# Substitution notes on a VHH against a TetR-like C-terminal domain

The target was the Tetracyclin repressor-like C-terminal group 31 domain-containing protein from Actinomycetes, and the binder was a nanobody.

Target sequence, numbered sequentially from 1: MTLARFAILVEAAIRPPLRRKLAEAAADVRAWGTGLMRAAGSADPERDVRYLGNQVEALTLHQLAYPDPDFDPGPSLAALVNALCEKRARW

Starting nanobody sequence, also numbered sequentially: EVQLQASGGGLVQAGGSLRLSCAASRSIASAIAAGWYRQAPGKQRELVASIFSDGGTIYPDSVKGRFAISRDNAENTVYLQMNSLKPEDTAVYYCNTFSQTFRLFWGQGTQVTVSS

Folding the sequences together gives this model.
């Protein structure tokens, strides 16, 4: 699944109909993540959820390329959420 | 694939309590997050509570102090304890999980109605 997902994402970058279909499928995940960012105190939840999404994709690719049996993405994502919301509070 | 079944909704008077349950068809011990969202008629779906694999929780200010999310990994169930209910808590409540493969799964909703 995960490897196939990255192959599909590369294909979508060069094929507009596939790109549109993937964007529609991701909208639910984005709305979900935006709700998390809003509740965590983000000043711009829609921008911040994009940073979170980029981190998720990077973690996925890294785990695919360099499998770690101790893979535990939760703390890394929590730290990112914390940094994004605390940054706004410090200004 | 994870199937989620939410239950425990109903009619309750303001000031009352309800406990929602979300039973998962597979283990949720490794899920990055589990949570509850709600949607009132004519409104957008909003986060009510989320719990992470490390036990950390997030609540919006509107429910903080009144609602408590918990997880029972042995029973593959996520709970939402709702206390001091208000009419504005009236909504359909949906549970979800976010898996370690970064997939989102939603349950069917359960109606909560709080009368004044």
């Amino acid at each position: 699944m995960t490897l196939a997902r990255f192959a599909i994402l590369v294909e979508a970058a060069i094929r507009p109909p596939l790109r549109r279909k993937l964007a529609e499928a991701a909208a639910d995940v984005r709305a979900w993540g935006t709700g998390l960012m809003r509740a965590a105190g983000s000043a711009d939840p829609e921008r911040d959820v994009r940073y979170l999404g980029n981190q998720v994709e990077a973690l996925t690719l890294h785990q695919l390329a360099y499998p770690d049996p101790d893979f535990d993405p939760g703390p890394s994502l929590a730290a990112l959420v914390n940094a994004l919301c605390e940054k706004r509070a410090r200004w | 694939e994870v199937q989620l079944q939410a239950s425990g909704g109903g009619l309750v008077q303001a000031g009352g309590s309800l406990r929602l349950s979300c039973a998962a068809s597979r283990s949720i011990a490794s899920a990055i997050a589990a949570g509850w969202y709600r949607q009132a008629p004519g409104k957008q779906r909003e986060l009510v509570a989320s719990i992470f694999s490390d036990g950390g929780t997030i609540y919006p200010d509107s429910v903080k102090g009144r609602f408590a999310i918990s997880r029972d990994n042995a029973e593959n169930t996520v709970y939402l304890q709702m206390n001091s209910l208000k009419p504005e808590d009236t909504a359909v409540y949906y549970c979800n999980t976010f898996s370690q493969t970064f997939r989102l799964f939603w349950g069917q909703g359960t109606q909560v109605t709080v009368s004044s």

All structures were computer models, and whether a substitution helped, hurt or did nothing for binding was likewise computed, not measured.

## 1. A33→L / I58→M / Y59→V / L104→Y

This variant changed four binder positions in the starting sequence: A33 in CDR1, I58 and Y59 in CDR2, and L104 in CDR3. It was far inferior by the score, so the starting sequence remained the parent sequence.

In the parent, I58 sat against target A39 and A40, and L104 lay among target D28, V29 and W32. A33 and Y59 touched the target only lightly. The variant gave no reliable bound model, so its new contacts can't be read. Y104 brought a bulkier, more polar side chain to a spot held by a compact greasy one, which may have hurt, but the four substitutions were never separated.

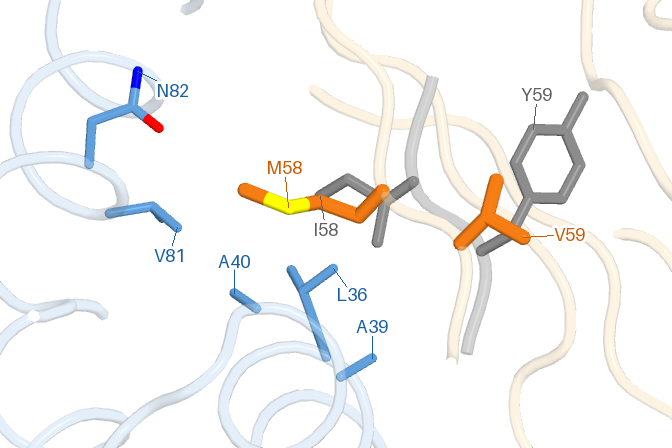
Close-up of I58→M and Y59→V, with the old side chains in gray, the new ones in orange and target residues L36, A39, A40, V81 and N82 in blue. Dashes in these pictures mark polar contacts in a single prediction; only those that persist from model to model count as bonds in the text.

## 2. F98→E

Here a single CDR3 substitution was made in the starting sequence. It was predicted to be strongly deleterious, and the parent sequence stayed unchanged.

F98 had rested against target V29 and W32, a greasy and an aromatic side chain. With E98 the model no longer settled into a trustworthy bound arrangement. The likely reason is charge: glutamate is negative and prefers water, and neither V29 nor W32 offers a positive partner to repay it for being buried there.

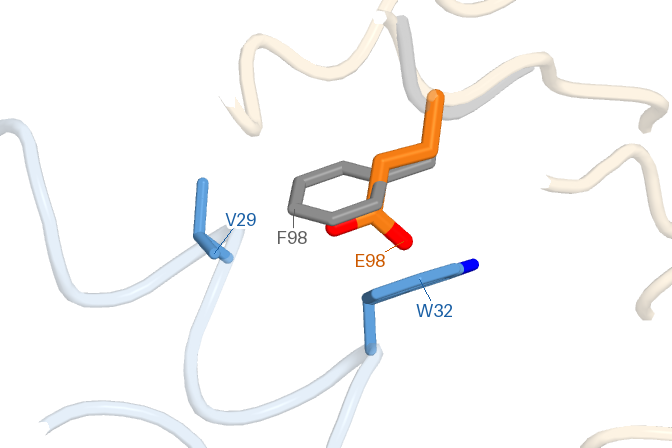
Close-up of F98→E, the variant laid onto the earlier design's pose, with target residues V29 and W32.

## 3. F102→G

This variant replaced another CDR3 aromatic, F102, with glycine. The predicted effect was negative, though less severe than for F98→E, and the parent sequence was kept.

F102 had been one of the busiest binder residues, reaching target V56, L59, T60, F71, P73 and L77. G102 kept no lasting contact with any of them. Glycine has no side chain to fill that largely nonpolar pocket, so the lost packing probably explains the drop.

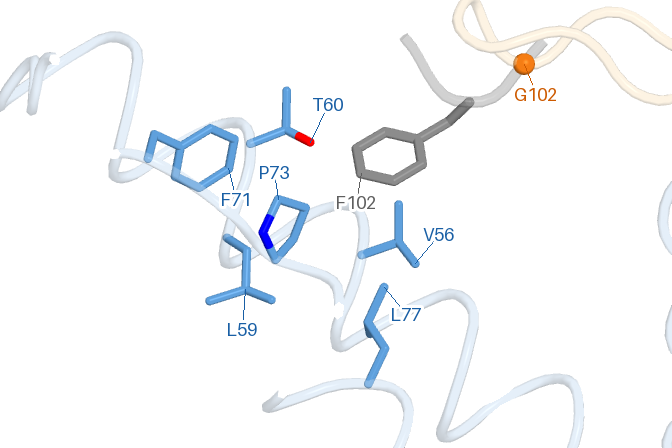
Close-up of F102→G, with target residues V56, L59, T60, F71, P73 and L77.

## 4. G56→L

In this variant, G56 in CDR2 became leucine. It was superior by the score, and L56 was carried forward into a new parent sequence.

G56 had made no lasting contact with the target. L56 lay against target A78, and the neighboring binder residue F52 now reached A78 as well. Since this was the only substitution, the predicted gain belongs to it. The probable reason is simple: a greasy side chain covered a small nonpolar surface that glycine had left bare.

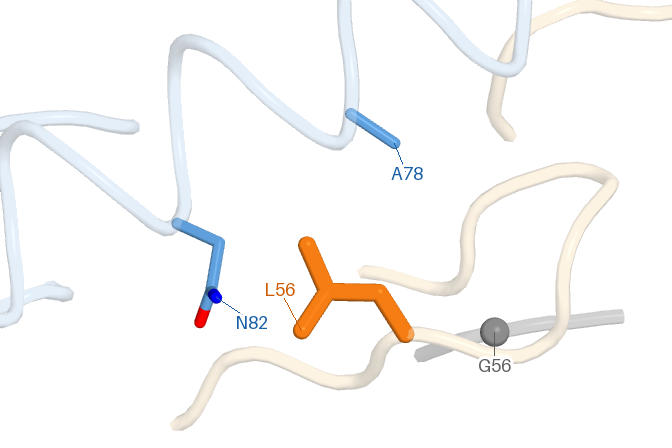
Close-up of G56→L, with target residues A78 and N82.

## 5. A33→T / G55→D / F98→L / T101→S

This variant added four substitutions to the L56 parent: one in CDR1, one in CDR2 and two in CDR3. Together they were predicted to be beneficial, and all four were carried forward.

T33 kept the packing of A33 against target W32 and added a hydrogen bond to it. L98 still packed against W32 but gave up V29, while binder F102 picked up V29 and lost L77. D55 made no lasting contact, and S101 only grazed target A25. The hydroxyl of T33 may have helped by giving W32 a polar partner, but no single substitution can be credited.

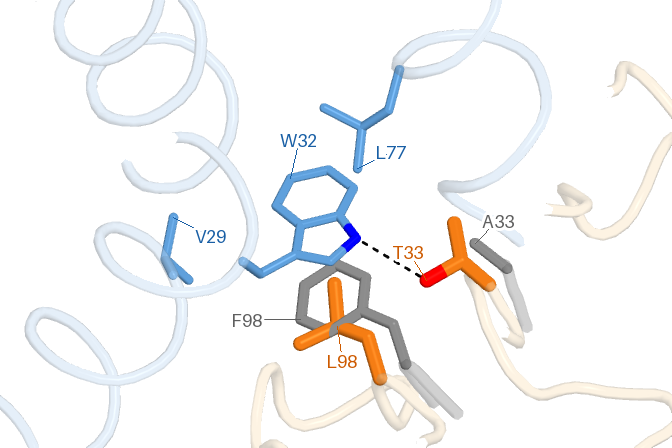
Close-up of F98→L and A33→T, with target residues V29, W32 and L77.

## 6. S50→D / F52→W / D54→E / Y59→T

All four of these substitutions fell in CDR2. The set was predicted to be deleterious, and the parent sequence from the previous variant stood.

W52 held every target contact of F52, namely W32, L36, L77 and A78, and added V81. D50 pressed against target L36, which S50 had only brushed. E54 lost the contact that D54 had made with P75, and T59 changed little. Elsewhere, T33 lost its hydrogen bond to W32, and binder R103 lost its salt bridge with target E24. A charged D50 against greasy L36 is a plausible liability, though the grouping leaves this unproven.

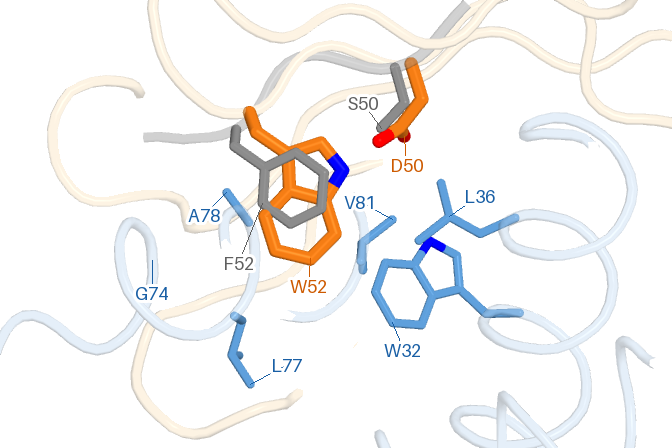
Close-up of F52→W and S50→D, with target residues W32, L36, G74, L77, A78 and V81.

## 7. T33→S / L56→R / L98→F / S101→G

This variant touched all three CDRs. It was predicted to be neutral overall, so nothing was carried forward.

S33 kept the hydrogen bond to target W32 but not the packing. R56 still lay against A78, perhaps because arginine's long carbon chain can cover a small nonpolar residue. F98 recovered V29 alongside W32, and G101 lost the faint touch on A25. Around them, I32 gained G74 and W32, while Q100 lost a hydrogen bond to the backbone of target F71. These gains and losses may have offset one another; a level result for the set doesn't show that each substitution was harmless by itself.

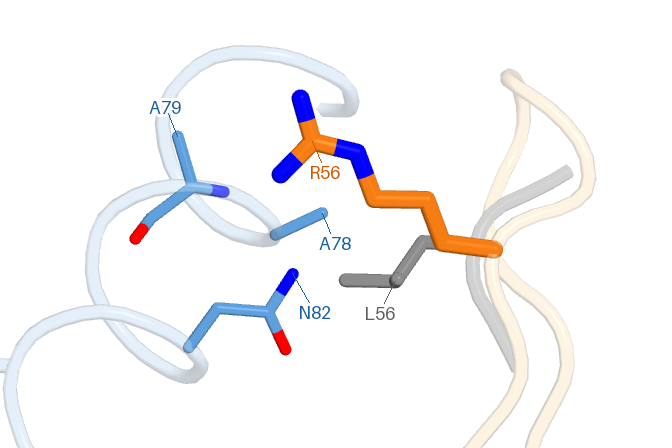
Close-up of L56→R, with target residues A78, A79 and N82.

## 8. S30→T / D54→N / S99→T / S101→A

These were four small changes, one in CDR1, one in CDR2 and two in CDR3. The variant was inferior by the score, and the parent sequence was retained.

Direct contacts hardly moved: N54 stayed on target P75 as D54 had, positions 30 and 99 made no lasting contact before or after, and A101 lost a marginal touch on A25. The larger shifts were indirect. T33 lost its hydrogen bond to W32, and F52 let go of W32 and L36, while Y37 gained packing and a hydrogen bond to the W32 backbone. The altered side chains don't by themselves explain the result.

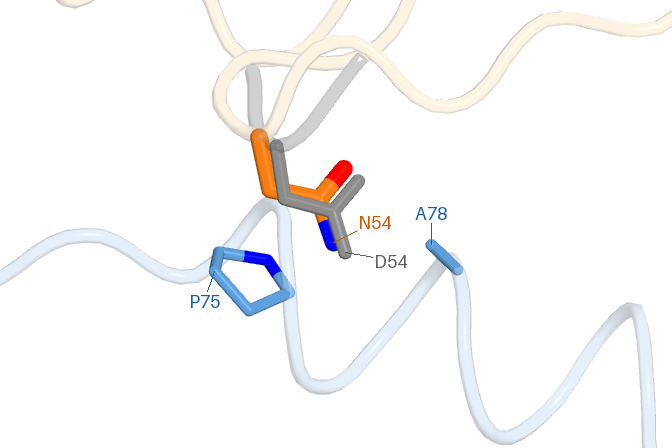
Close-up of D54→N, with target residues P75 and A78.

## 9. S99→T

This variant tested one of those CDR3 substitutions alone. It was predicted to be harmful, so S99 stayed in the parent sequence.

Neither S99 nor T99 made a lasting target contact. Yet T33 again lost its hydrogen bond to W32, F102 lost V29, and the salt bridge between binder R103 and target E24 disappeared. Y37 again gained its contacts with W32. Threonine is slightly bulkier than serine, which may have disturbed the loop, but the contacts show only the consequences. As a single substitution, it could account for some or all of the previous variant's loss.

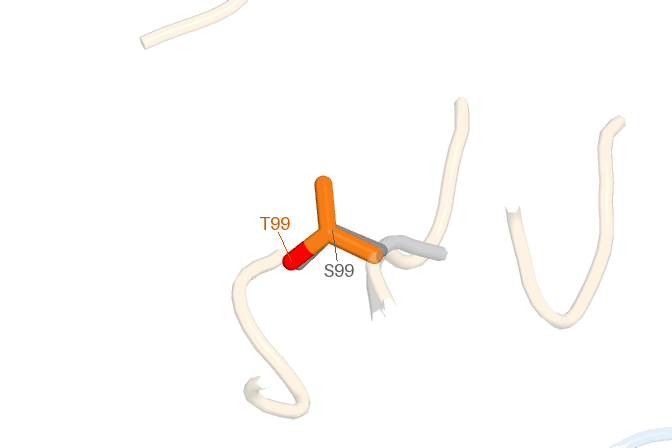
Close-up of S99→T, with no target residue close enough to be drawn.

## 10. S50→W / L56→I / L98→I / Q100→V

Two CDR2 and two CDR3 positions changed here. The predicted effect was strongly negative, and the parent sequence was unchanged.

In the parent, S50 brushed target L36, L56 covered A78, L98 packed on W32, and Q100 combined packing on P73 with a hydrogen bond to the F71 backbone. The variant had no dependable bound model to compare. Tryptophan is far larger than serine, so W50 may have been hard to fit, and valine can't replace glutamine's side-chain hydrogen bond. Which substitution mattered most remains unknown.

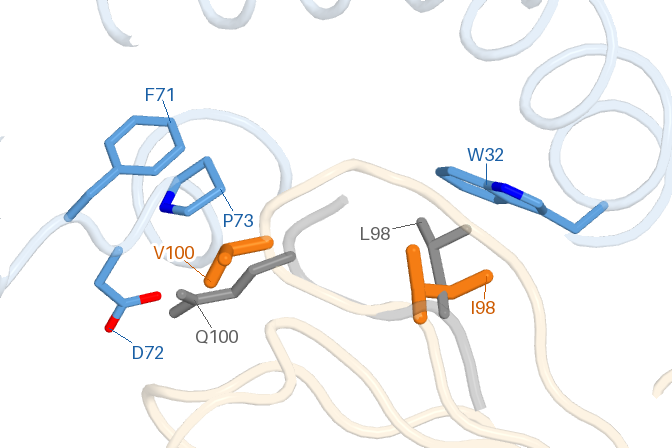
Close-up of Q100→V and L98→I, with target residues W32, F71, D72 and P73.

## 11. I32→P / L98→S / F102→D / R103→G

This variant altered one CDR1 residue and three in CDR3. It was far inferior by the score, and none of the changes was kept.

Every altered residue had been working at the interface. I32 packed on target P73 and L77, L98 on W32, and F102 on V29, V56 and P73, while R103 formed salt bridges with E24 and D28. No credible bound model resulted. The set removed nonpolar bulk and a positive charge facing two acids, a reasonable explanation for the collapse as a whole, but not a way to rank the four.

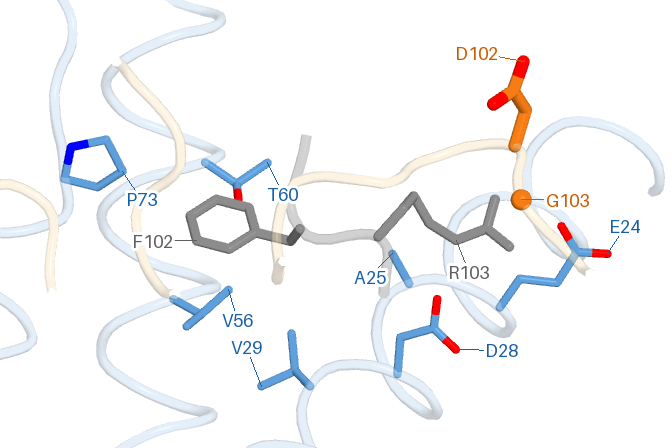
Close-up of F102→D and R103→G, the variant laid onto the earlier design's pose, with target residues E24, A25, D28, V29, V56, T60 and P73.

## 12. L98→D

A single acidic substitution was made at CDR3 position 98. It was predicted to be severely harmful, and L98 was retained.

L98 had packed on target W32, and with D98 the bound arrangement could no longer be modelled with confidence. As with F98→E, a negative side chain replaced a greasy one beside an aromatic residue. Loss of nonpolar packing plus the cost of burying charge fits both results.

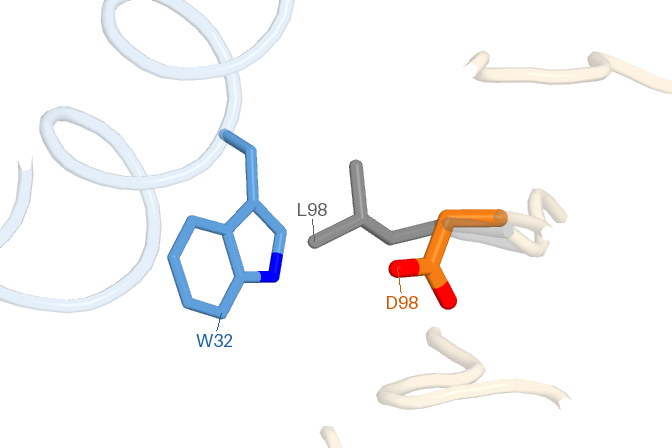
Close-up of L98→D, the variant laid onto the earlier design's pose, with target residue W32.

## 13. S30→T / A31→M / A34→L / S53→E

Three CDR1 substitutions were joined by one in CDR2. The set was predicted to be helpful, and all four entered the parent sequence.

The contacts don't readily explain why. T30, M31 and L34 made no lasting contact with the target, just like the residues they replaced. S53 had a hydrogen bond to target D72, whereas E53 placed a negative charge near that acid, which looks unfavorable on its own. I32 regained G74 and F102 regained L77, but D54 lost P75 and Q100 lost its hydrogen bond to the F71 backbone. The gain belongs to the set, not to E53.

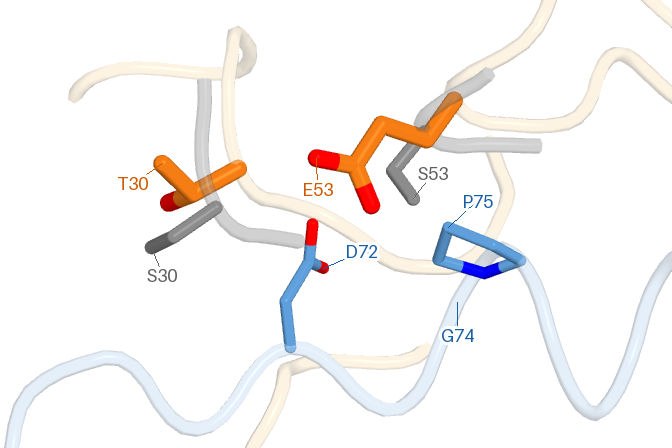
Close-up of S53→E and S30→T, with target residues D72, G74 and P75.

## 14. I32→L / F52→M / I58→W / F102→L

This variant swapped four nonpolar contact residues for other largely nonpolar ones. It was far inferior by the score, so the parent sequence held.

I32 had packed on target P73, G74 and L77; F52 on W32, L36, L77, A78 and V81; I58 on L36, A39 and A40; and F102 on a broad patch from V29 to L77. No reliable bound model survived. Greasiness was mostly preserved, so shape and size are the likelier problem, with two aromatic rings lost and a bulky one introduced at position 58.

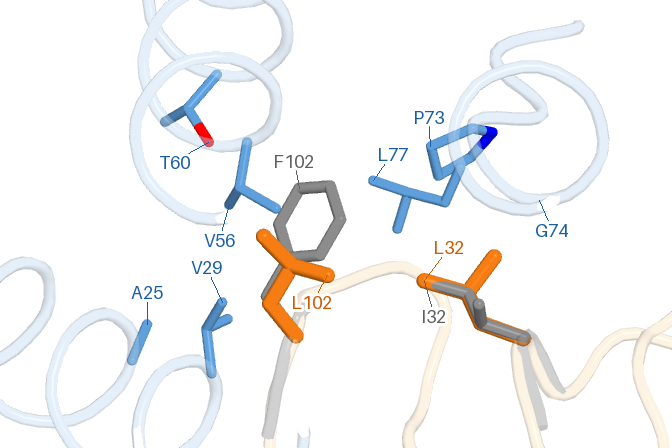
Close-up of F102→L and I32→L, the variant laid onto the earlier design's pose, with target residues A25, V29, V56, T60, P73, G74 and L77.

## 15. F52→W / E53→D / L56→M / Y59→L

All four substitutions were in CDR2. The predicted effect was strongly negative, and the parent sequence was not altered.

W52 kept target L36, L77, A78 and V81 but lost W32. D53 remained an acid near D72, M56 added N82 to its contact with A78, and L59 still only grazed A39. T33 lost its hydrogen bond to W32, and F102 lost V29. So much contact survived that the size of the drop isn't well explained. Tryptophan's extra bulk at position 52 may have contributed.

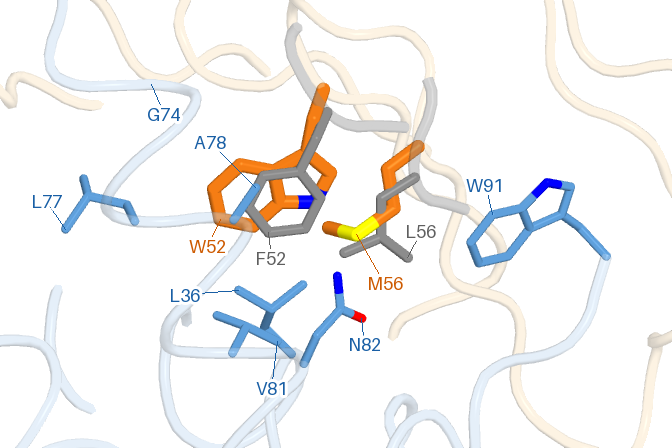
Close-up of F52→W and L56→M, with target residues L36, G74, L77, A78, V81, N82 and W91.

## 16. T33→S / D55→G / L56→G / L98→F

This variant changed one CDR1, two CDR2 and one CDR3 residue. It was predicted to be highly deleterious, and the parent sequence was kept.

G56 abandoned target A78 and merely brushed R90. S33 lost both the hydrogen bond and the firm packing on W32. F98 gained V29, but F102 lost it, and position 55 made no lasting contact either way. Removing the greasy side chain at 56 probably hurt, consistent with the earlier gain from G56→L, though the other substitutions may have added to the damage.

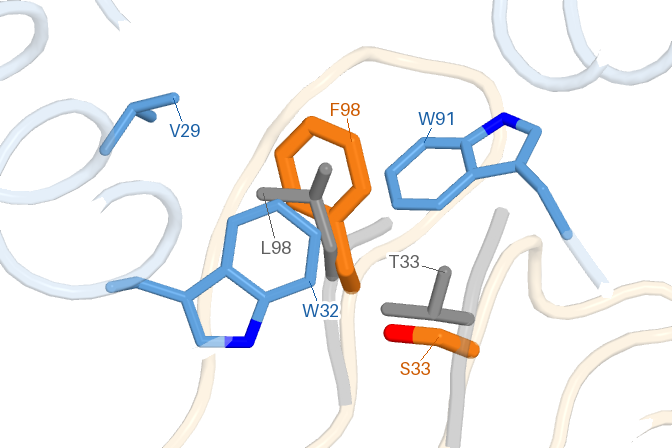
Close-up of L98→F and T33→S, with target residues V29, W32 and W91.

## 17. D54→N / Y59→W / F102→P / R103→Q

Two CDR2 and two CDR3 substitutions were combined. The variant was far inferior by the score, and the parent sequence remained in place.

P102 kept target V56 and touched T60, but lost V29, L59, F71, P73 and L77. Q103 lost the salt bridges to E24 and D28 along with the packing on A25. N54 and W59 made only slight contacts. Glutamine is uncharged and can't form a salt bridge, so losing that charge pairing together with F102's packing is a likely cause, without a way to divide the blame.

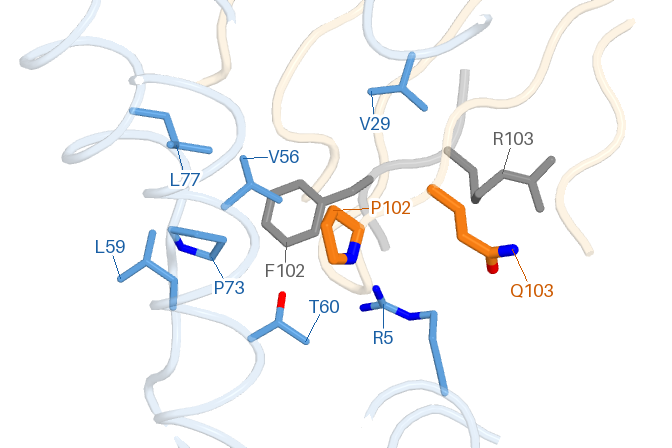
Close-up of F102→P and R103→Q, with target residues R5, V29, V56, L59, T60, P73 and L77.

## 18. Y59→F

This variant removed only the hydroxyl from Y59 in CDR2. It was predicted to be neutral, and Y59 stayed in the parent sequence.

Both Y59 and F59 did no more than graze target A39. The hydroxyl had no recorded role at the interface, so its loss would be expected to matter little.

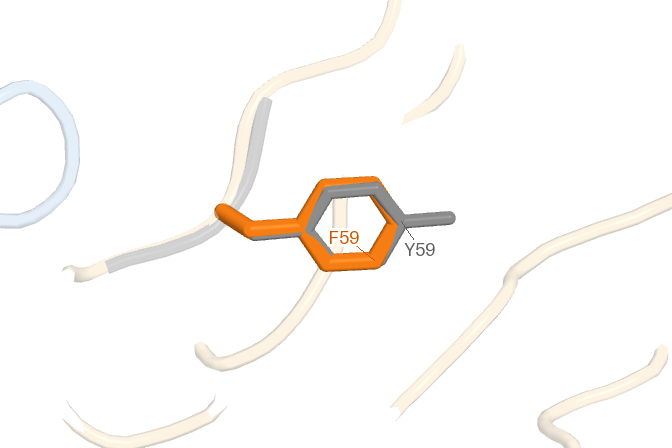
Close-up of Y59→F, with no target residue close enough to be drawn.

## Final sequence and what this target wants

The best sequence overall was the variant from section 13, predicted to be far superior to the starting nanobody: EVQLQASGGGLVQAGGSLRLSCAASRSIATMITLGWYRQAPGKQRELVASIFEDDLTIYPDSVKGRFAISRDNAENTVYLQMNSLKPEDTAVYYCNTLSQSFRLFWGQGTQVTVSS

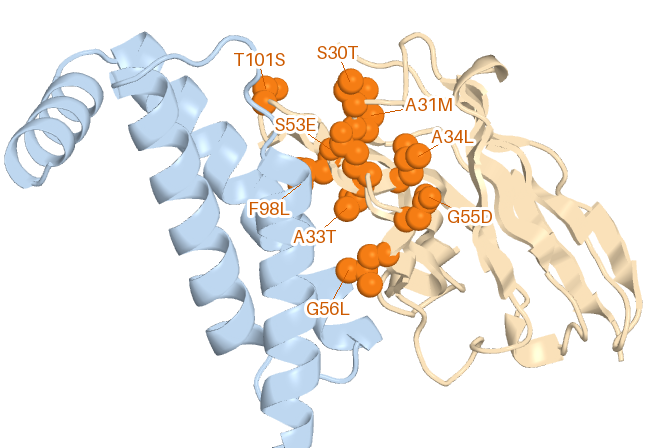
The whole final complex, with the target in pale blue, the binder in pale orange and the side chains that differ from the start as orange spheres.

The predictions favor a largely greasy binding face with one well-placed positive charge. Position 98 wants a nonpolar side chain against target W32: F and L both appeared in good sequences, while E and D each failed alone. Position 102 favors phenylalanine, whose ring fills the pocket around V56, F71, P73 and L77. Glycine failed there alone, and L, D and P failed within groups.

In CDR2, L56 is the best-supported improvement, covering A78. Arginine was tolerated in one neutral group. F52 and I58 also look worth keeping, since every group that replaced them lost, though none isolated them. Position 59 is more forgiving, at least toward phenylalanine.

R103 suits the acidic pair E24 and D28, and T33 suits W32, but the evidence for both comes from grouped substitutions. S99 deserves caution: even a small change to threonine was predicted to hurt, without any direct contact to warn of it. Above all, the predictions advise against placing acids beside W32 or stripping bulk from the pocket that F102 fills.